# Nanobody mutations at the surface of a bacterial DOMON-like protein

The target is a DOMON-like domain-containing protein from Bacteria.

Target sequence: MTAFSLHPFPDQDSDGVTIRGAIAHTEQALVLSFLLQGNLGGLVLPTATEEKRCDNLWQATCLEMFWAEEGEKNYWELNLAPSGAWNVYAFTGYRTGMREEGRIGEPIITTHRTADSFSLTAELRIGILHLDNAPLRVGVSTVLKHRDSRLSYWALAHPEERPDFHAPKTFLLLV

Starting nanobody, numbered sequentially along its chain: QVQLQESGGGLVQAGGSLRLSCAASGNTDSLYLMGWYRQAPGKEREFVAAITWNGNAFYADSVKGRFTISRDNAKNTVYLQMNSLKPEDTAVYYCASIFLGYWGQGTQVTVSS

Co-folded model of the target and the binder:
């Protein structure tokens, strides 16, 4: 597995929170793990509910992974809520042609929470997409919803003047 | 800081078994994701297996079905049970705290044909 850290958008306060992750590409799956540590009391982290596929998860705390084949303009986005809610979208190009990816089924999600940490591991079976030409380019990001209703934006890098998780140059991991 | 110490390596014939141990000491409060990696001479270090705090395990395709990772959180120890060993499994095996980037010194495993 390849480890990484997420960084808050420049000029945002981290509020005493750090976000680390790890990713692996196996024959049939992407395995994504997140660790949030620190002052979690200021965050909205819903407890586990029935896992379900739904839209607009980015309007609250949302863990995100993007992947593309090297040299291709099309890509996918996984959204994961701390509750276990999820969705996968396919894009034909930068923010275009968005549709729900119907070939992808429910990820296997495991969570662990302590007083000052939250971890989530998702195993997403992507074999049905036939992306056997490794390596994949991967972007990782997180939207945190704070109890005062503020959103903060976390990513591998922030090359733009505003948060933009879809920018191809933010897909910095090769897996 | 965290110190990781591997043990249990050695010489074994092909088809044999070994069990590696990784004892963690120091500030062990952050051992959420632990793993095993290996490096053969002249090759890059490669992922072998990982285990979450609550025991979910993930494997490289080359070892799946032959190797089992486990952990004992009370002892801060991670194990790698290696069965049906092949000459291709010959390497130095490293324990890692994956999120934090801490590594052990490694233990040699040699599988003879």

All structures and binding outcomes described here are computational predictions, not measurements.

## CDR3 and the neighbouring loops

Design 1 mutates L to F at position 100 of the nanobody's CDR3, which is predicted to be helpful. The leucine lies against target R20, and the phenylalanine keeps that contact while also reaching target L35. A flat ring probably covers the arginine's long side chain and the nearby leucine more fully. In CDR2, N54 also gains a hydrogen bond to the backbone of target T111. This design becomes the template, the best design so far and the basis for further mutations.

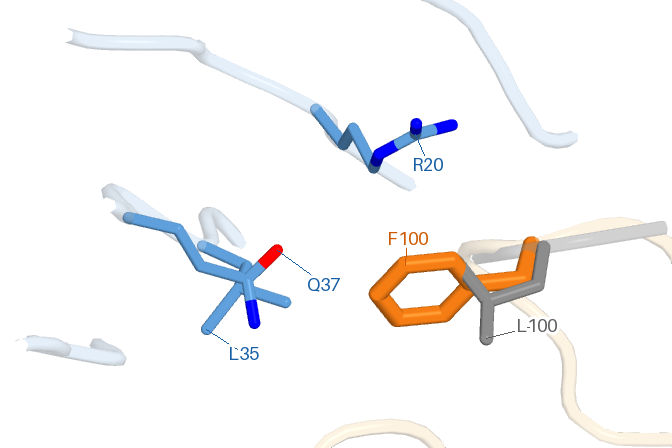
L to F at position 100, with the old side chain in gray, the new one in orange and target R20, L35 and Q37 in blue. In every panel, a dashed line is a polar contact in that particular model; only those that persist from model to model count as bonds in the text.

Design 2 combines L to P at position 33 in CDR1 with W to F at position 53 in CDR2, and is predicted to be very harmful. In the template, L33 touches target M1 and W53 rests against target H112. The variant cannot be placed reliably on the target. Proline may distort the backbone and the smaller ring may cover H112 poorly, but the effects cannot be separated.

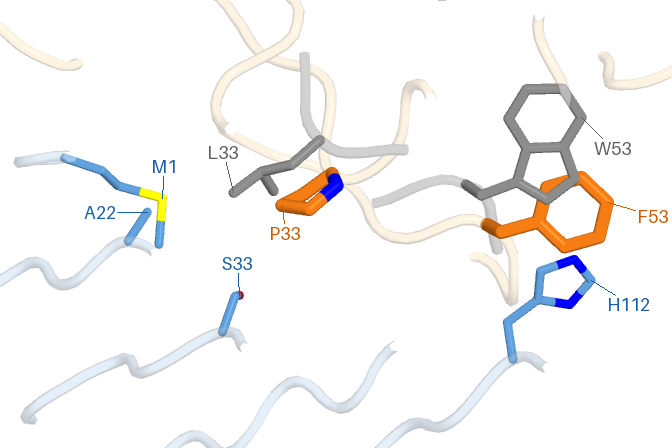
L to P at position 33 and W to F at position 53, with target M1, A22, S33 and H112.

Design 3 makes L to F at position 33 and F to Y at position 58 in CDR2. The prediction is of considerable harm. Nanobody F33 keeps target M1 and adds target S33, while Y58 meets target V31, T121 and E123 just as the phenylalanine does. Elsewhere, nanobody F99 loses target A22. The added bulk may shift the loops, although these modest changes do not explain so large a penalty.

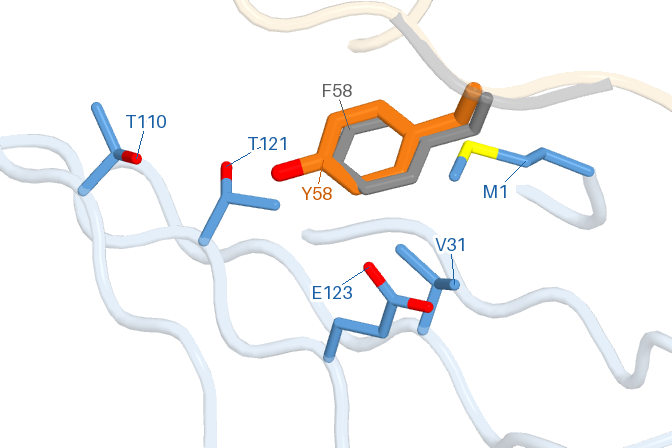
F to Y at position 58, with target M1, V31, T110, T121 and E123.

In design 4, Y to A at position 32 in CDR1 and F to N at position 99 in CDR3 are together predicted to be strongly harmful. Y32 touches target L35, H112 and S117 and hydrogen-bonds to the serine, whereas alanine retains only H112. F99 spreads over target R20, G21, A22, S33, F34 and L35. Asparagine keeps L35 and hydrogen-bonds to S33, probably a poor exchange for a ring lying over the space left by glycine and other small residues.

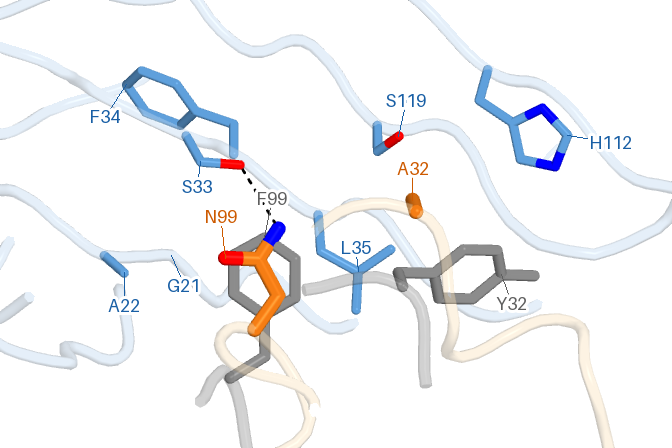
F to N at position 99 and Y to A at position 32, with target G21, A22, S33, F34, L35, H112 and S119.

## CDR2 and CDR3 on the target's strands

Design 5 pairs F to L at position 58 with F to M at position 100, and is predicted to be harmful. L58 keeps target V31 and reaches M1 but gives up T121 and E123. M100 touches target R20 alone, like the original leucine. The lost contact with L35 plausibly contributes, given design 1, though position 58 may share the cost.

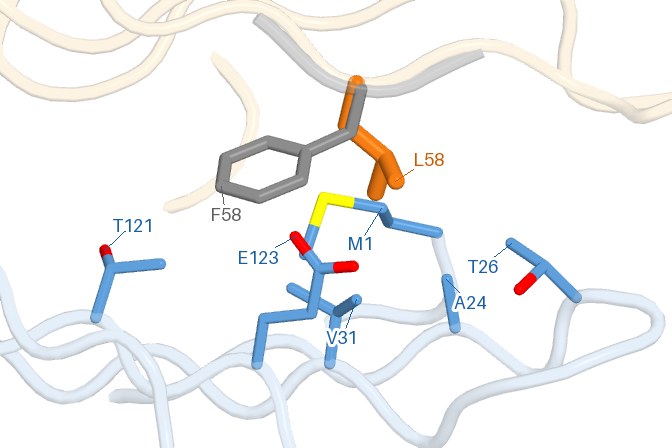
F to L at position 58, with target M1, A24, T26, V31, T121 and E123.

Design 6 introduces T to E at position 52 in CDR2, W to G at position 53 and F to L at position 99, a combination predicted to be highly harmful. E52 hydrogen-bonds to target T121, which the threonine only touches. Glycine has no side chain to replace the tryptophan against target H112, and L99 loses target S33 and F34. The new polar contact apparently cannot offset the removal of these aromatic surfaces.

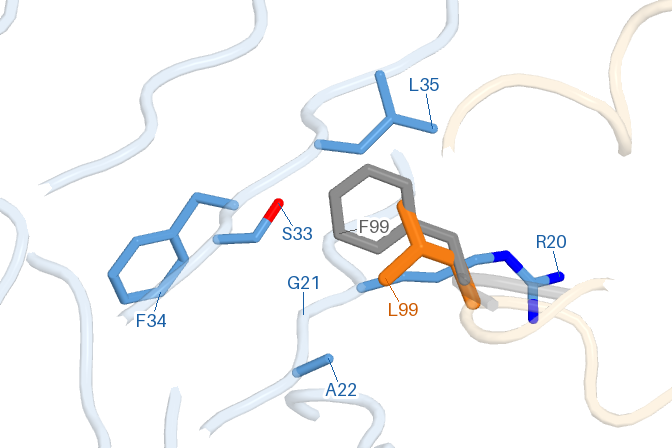
F to L at position 99, with target R20, G21, A22, S33, F34 and L35.

For design 7, with Y to S at position 32, F to Y at position 58 and F to N at position 99, the predicted effect is severely harmful. No dependable binding arrangement emerges. As in design 4, small polar or short side chains replace the rings that flank target L35, which may leave too little nonpolar surface to seat the nanobody.

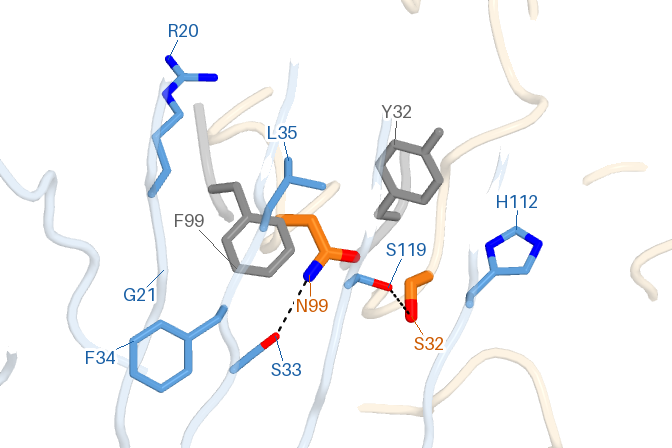
F to N at position 99 and Y to S at position 32, with target R20, G21, S33, F34, L35, H112 and S119.

Design 8 carries T to P at position 52 and F to T at position 100. These mutations are predicted to be harmful. P52 only grazes target T121, while T100 loses target L35 and scarcely reaches R20. Both sites loosen, and threonine seems too short to span the patch that phenylalanine covers.

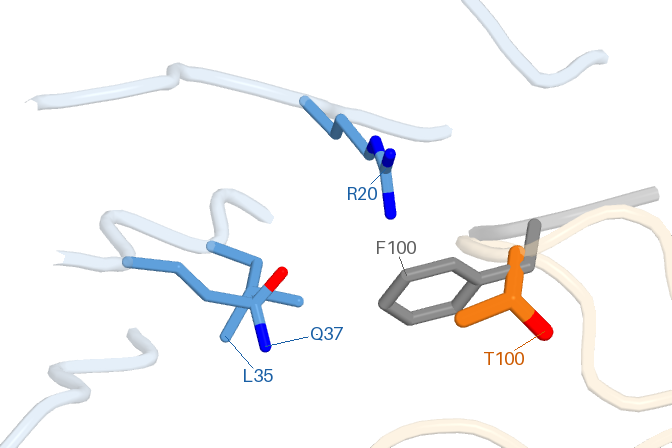
F to T at position 100, with target R20, L35 and Q37.

The sole mutation in design 9, F to W at position 100, is predicted to be very harmful. Tryptophan keeps target R20 and L35 and extends to Q37, while nanobody Y32 loses its close packing against target S117. The contacts do not account for the size of the loss, though the larger ring may crowd CDR1. Touching more of the target does not guarantee a better fit. Design 1 remains the template.

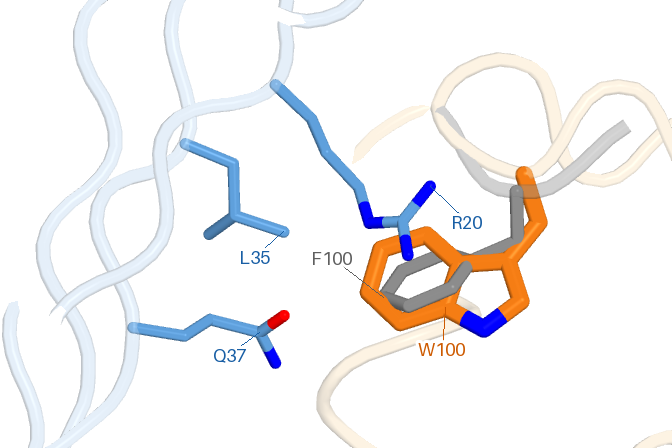
F to W at position 100, with target R20, L35 and Q37.

## Around the target's threonines and L35

Design 10 brings together T to I at position 28 in CDR1, T to N at position 52 and F to V at position 58, and is predicted to be helpful. Neither residue at position 28 makes a lasting contact. N52 goes beyond the threonine's simple contact with target T121, hydrogen-bonding to both T110 and T121, as suits an amide between hydroxyl groups. V58 trades target T121 and E123 for M1 and keeps V31. Leucine makes the same trade in design 5, so the asparagine is an attractive explanation, but it is not tested alone. All three mutations enter the template.

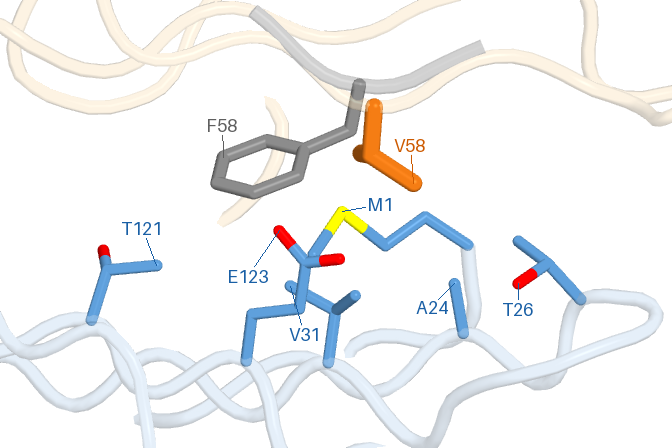
F to V at position 58, with target M1, A24, T26, V31, T121 and E123.

Design 11 makes D to Y at position 29 in CDR1, V to Y at position 58 and Y to E at position 59 in CDR2. Great harm is predicted, and the position of the nanobody becomes uncertain. In the template, D29 hydrogen-bonds to target Q37 and S117 despite the like charge of nearby D116, V58 sits against target M1 and V31, and Y59 brushes target T26. Bulky tyrosines may fit poorly in place of the compact residues, but no single cause is isolated.

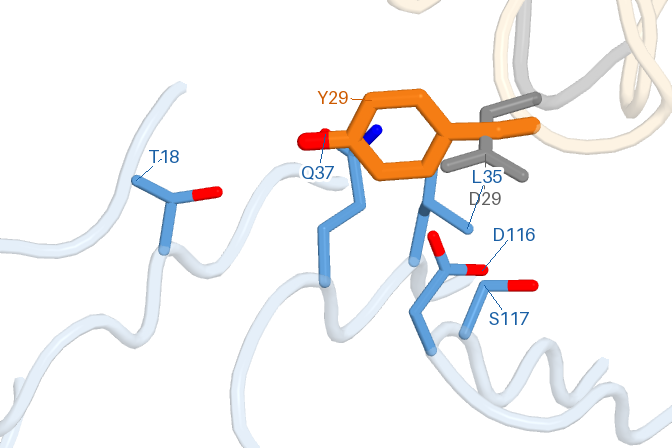
D to Y at position 29, laid onto the template's pose, with target T18, L35, Q37, D116 and S117.

In design 12, N to Y at position 52 accompanies I to L at position 98 in CDR3, and the pair is predicted to be strongly harmful. Again the complex cannot be modelled with confidence. I98 only skims target M1, A3 and A22, whereas N52 bridges target T110 and T121. The tyrosine is the likelier cause, since its long ring could hardly reproduce that bridge.

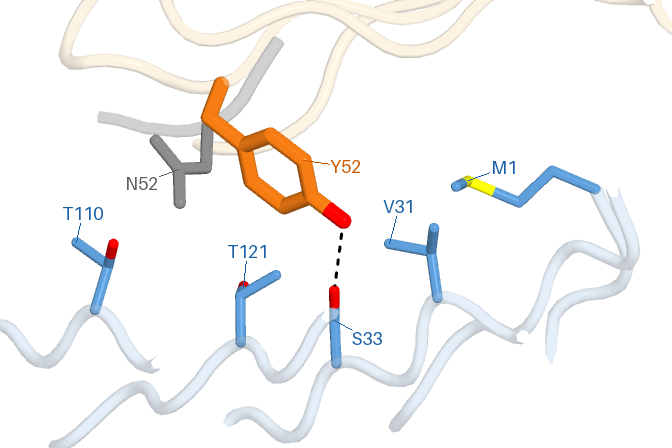
N to Y at position 52, with target M1, V31, S33, T110 and T121.

Design 13, with Y to R at position 32 and F to L at position 99, is predicted to be highly harmful. R32 leaves target L35 and S117 and hydrogen-bonds to H112 and S119. L99 loses target R20, S33 and F34. In CDR2, the hydrogen bonds to target T110 and T111 also disappear. As in design 6, leucine seems an incomplete substitute for the ring, although the arginine may contribute.

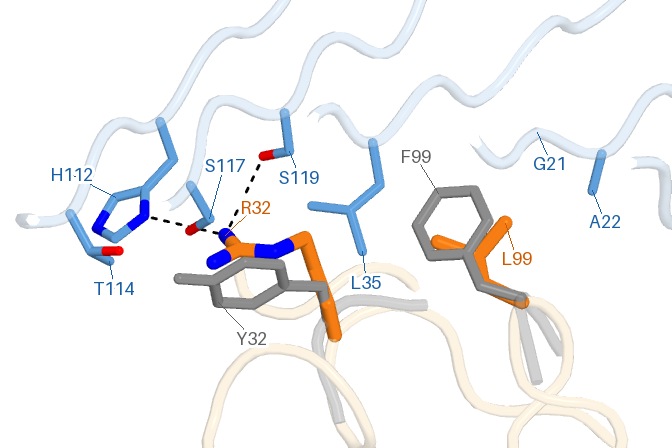
F to L at position 99 and Y to R at position 32, with target G21, A22, L35, H112, T114, S117 and S119.

## CDR1 and CDR2 near target H112 and E123

Design 14 changes Y to L at position 32 and N to H at position 56 in CDR2, with a predicted effect that is helpful. L32 keeps only target H112, giving up L35 and the hydrogen bond to S117, while nanobody I28 now meets target T114. H56 leaves the asparagine's contact with target T110 to lie against I108 and hydrogen-bond to E123. Histidine offers both a flat face and a hydrogen donor, which may suit this mixed nonpolar and acidic patch. Both mutations are carried into the template.

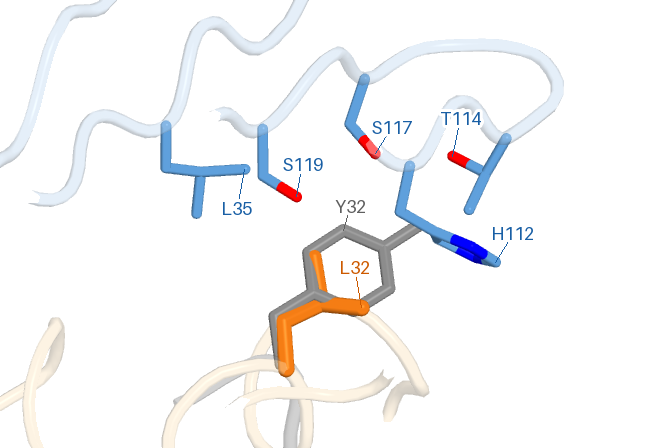
Y to L at position 32, with target L35, H112, T114, S117 and S119.

Design 15 combines N to D at position 52, I to T at position 98 and F to Y at position 99. Although modest in size, the mutations are predicted to be severely harmful, and no trustworthy complex results. Aspartate cannot donate hydrogen bonds to the target's threonines as asparagine can, T98 makes a marginal contact site more polar, and Y99 adds a hydroxyl to a closely fitted ring. Any of these could be responsible.

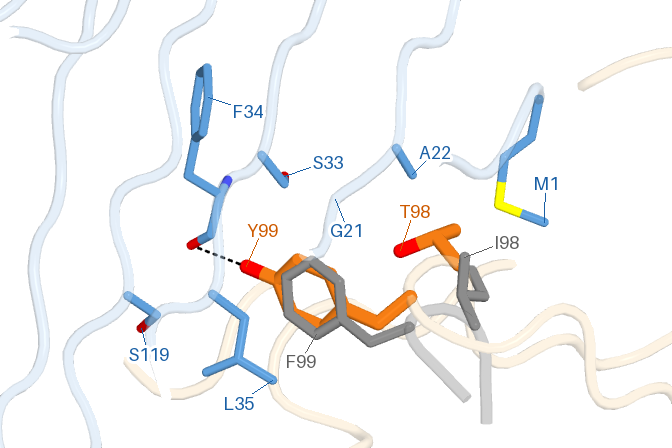
F to Y at position 99 and I to T at position 98, with target M1, G21, A22, S33, F34, L35 and S119.

Design 16 reverts L to Y at position 32 and mutates H to S at position 56, which together are predicted to be harmful. Y32 recovers target L35 and its hydrogen bond to S117, but nanobody D29 loses its own bond to that serine and I28 leaves target T114. S56 loses target I108 and E123 and makes only slight contact with T110. The result supports L32 and H56 as a pair without dividing the credit.

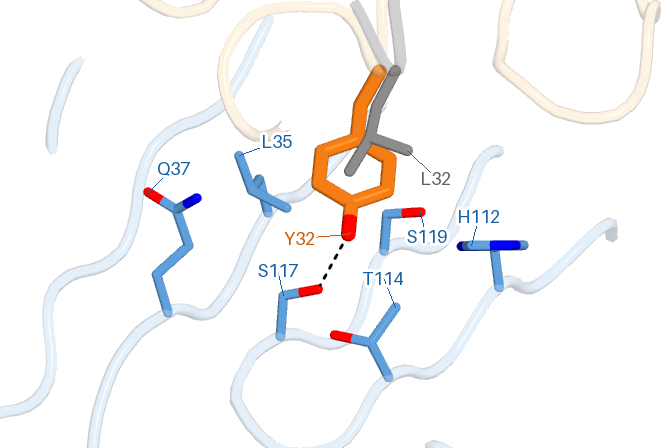
L to Y at position 32, with target L35, Q37, H112, T114, S117 and S119.

Design 17 makes I to L at position 28, D to G at position 29 and I to L at position 98, and is predicted to be harmful. L28 only brushes target H112 and T114. Glycine removes the like charge near target D116, but also the hydrogen bonds to Q37 and S117. L98 sits more firmly against target M1, which apparently does not compensate for the looser CDR1.

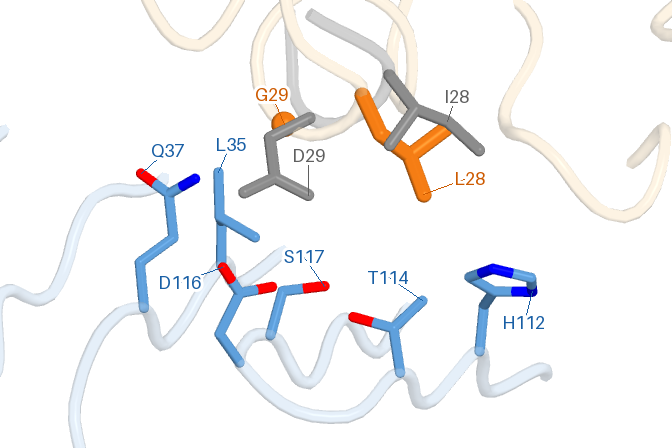
D to G at position 29 and I to L at position 28, with target L35, Q37, H112, T114, D116 and S117.

## The interface as a whole

Design 14 is the best overall. It differs from the starting nanobody by I28, L32, N52, H56, V58 and F100. Its interface is modelled with confidence, and it is predicted to bind far better than the start.

Final sequence: QVQLQESGGGLVQAGGSLRLSCAASGNIDSLLLMGWYRQAPGKEREFVAAINWNGHAVYADSVKGRFTISRDNAKNTVYLQMNSLKPEDTAVYYCASIFFGYWGQGTQVTVSS

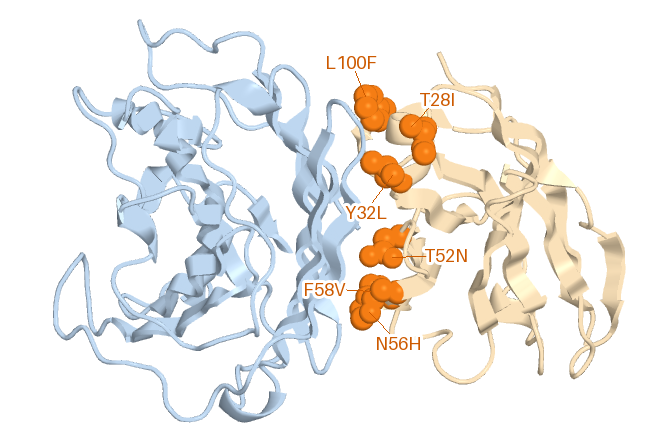
The final complex, with the target in pale blue, the nanobody in pale orange and the side chains that differ from the start as orange spheres.

The predictions favor phenylalanines at nanobody positions 99 and 100, the first over target G21, S33 and F34 and both against R20 and L35. Position 100 has the most direct evidence, with leucine and tryptophan each faring worse. Every design that replaces F99 is predicted to be very harmful, though always alongside other mutations.

In CDR2, they favor a small neutral amide at 52 between target T110 and T121, tryptophan at 53 against H112, and N54 bonded to the backbone of T111. Histidine at 56 pairs with target I108 and E123, and a compact nonpolar residue at 58 meets V31. In CDR1, the favored combination has aliphatic residues at 28 and 32 against target T114 and H112, with D29 hydrogen-bonded to Q37 and S117. Nanobody L33, Y37 and F47 surround target M1, and framework D61 bonds to the backbone of target E27, although these framework residues are never varied.

The predictions argue against adding bulk at positions 33 and 100, placing tyrosine at 58, putting a charge or a ring at 52, and trading the aromatic residues at 53 and 99 for smaller ones. Apart from position 100, these cautions rest on combined mutations and are correspondingly less certain.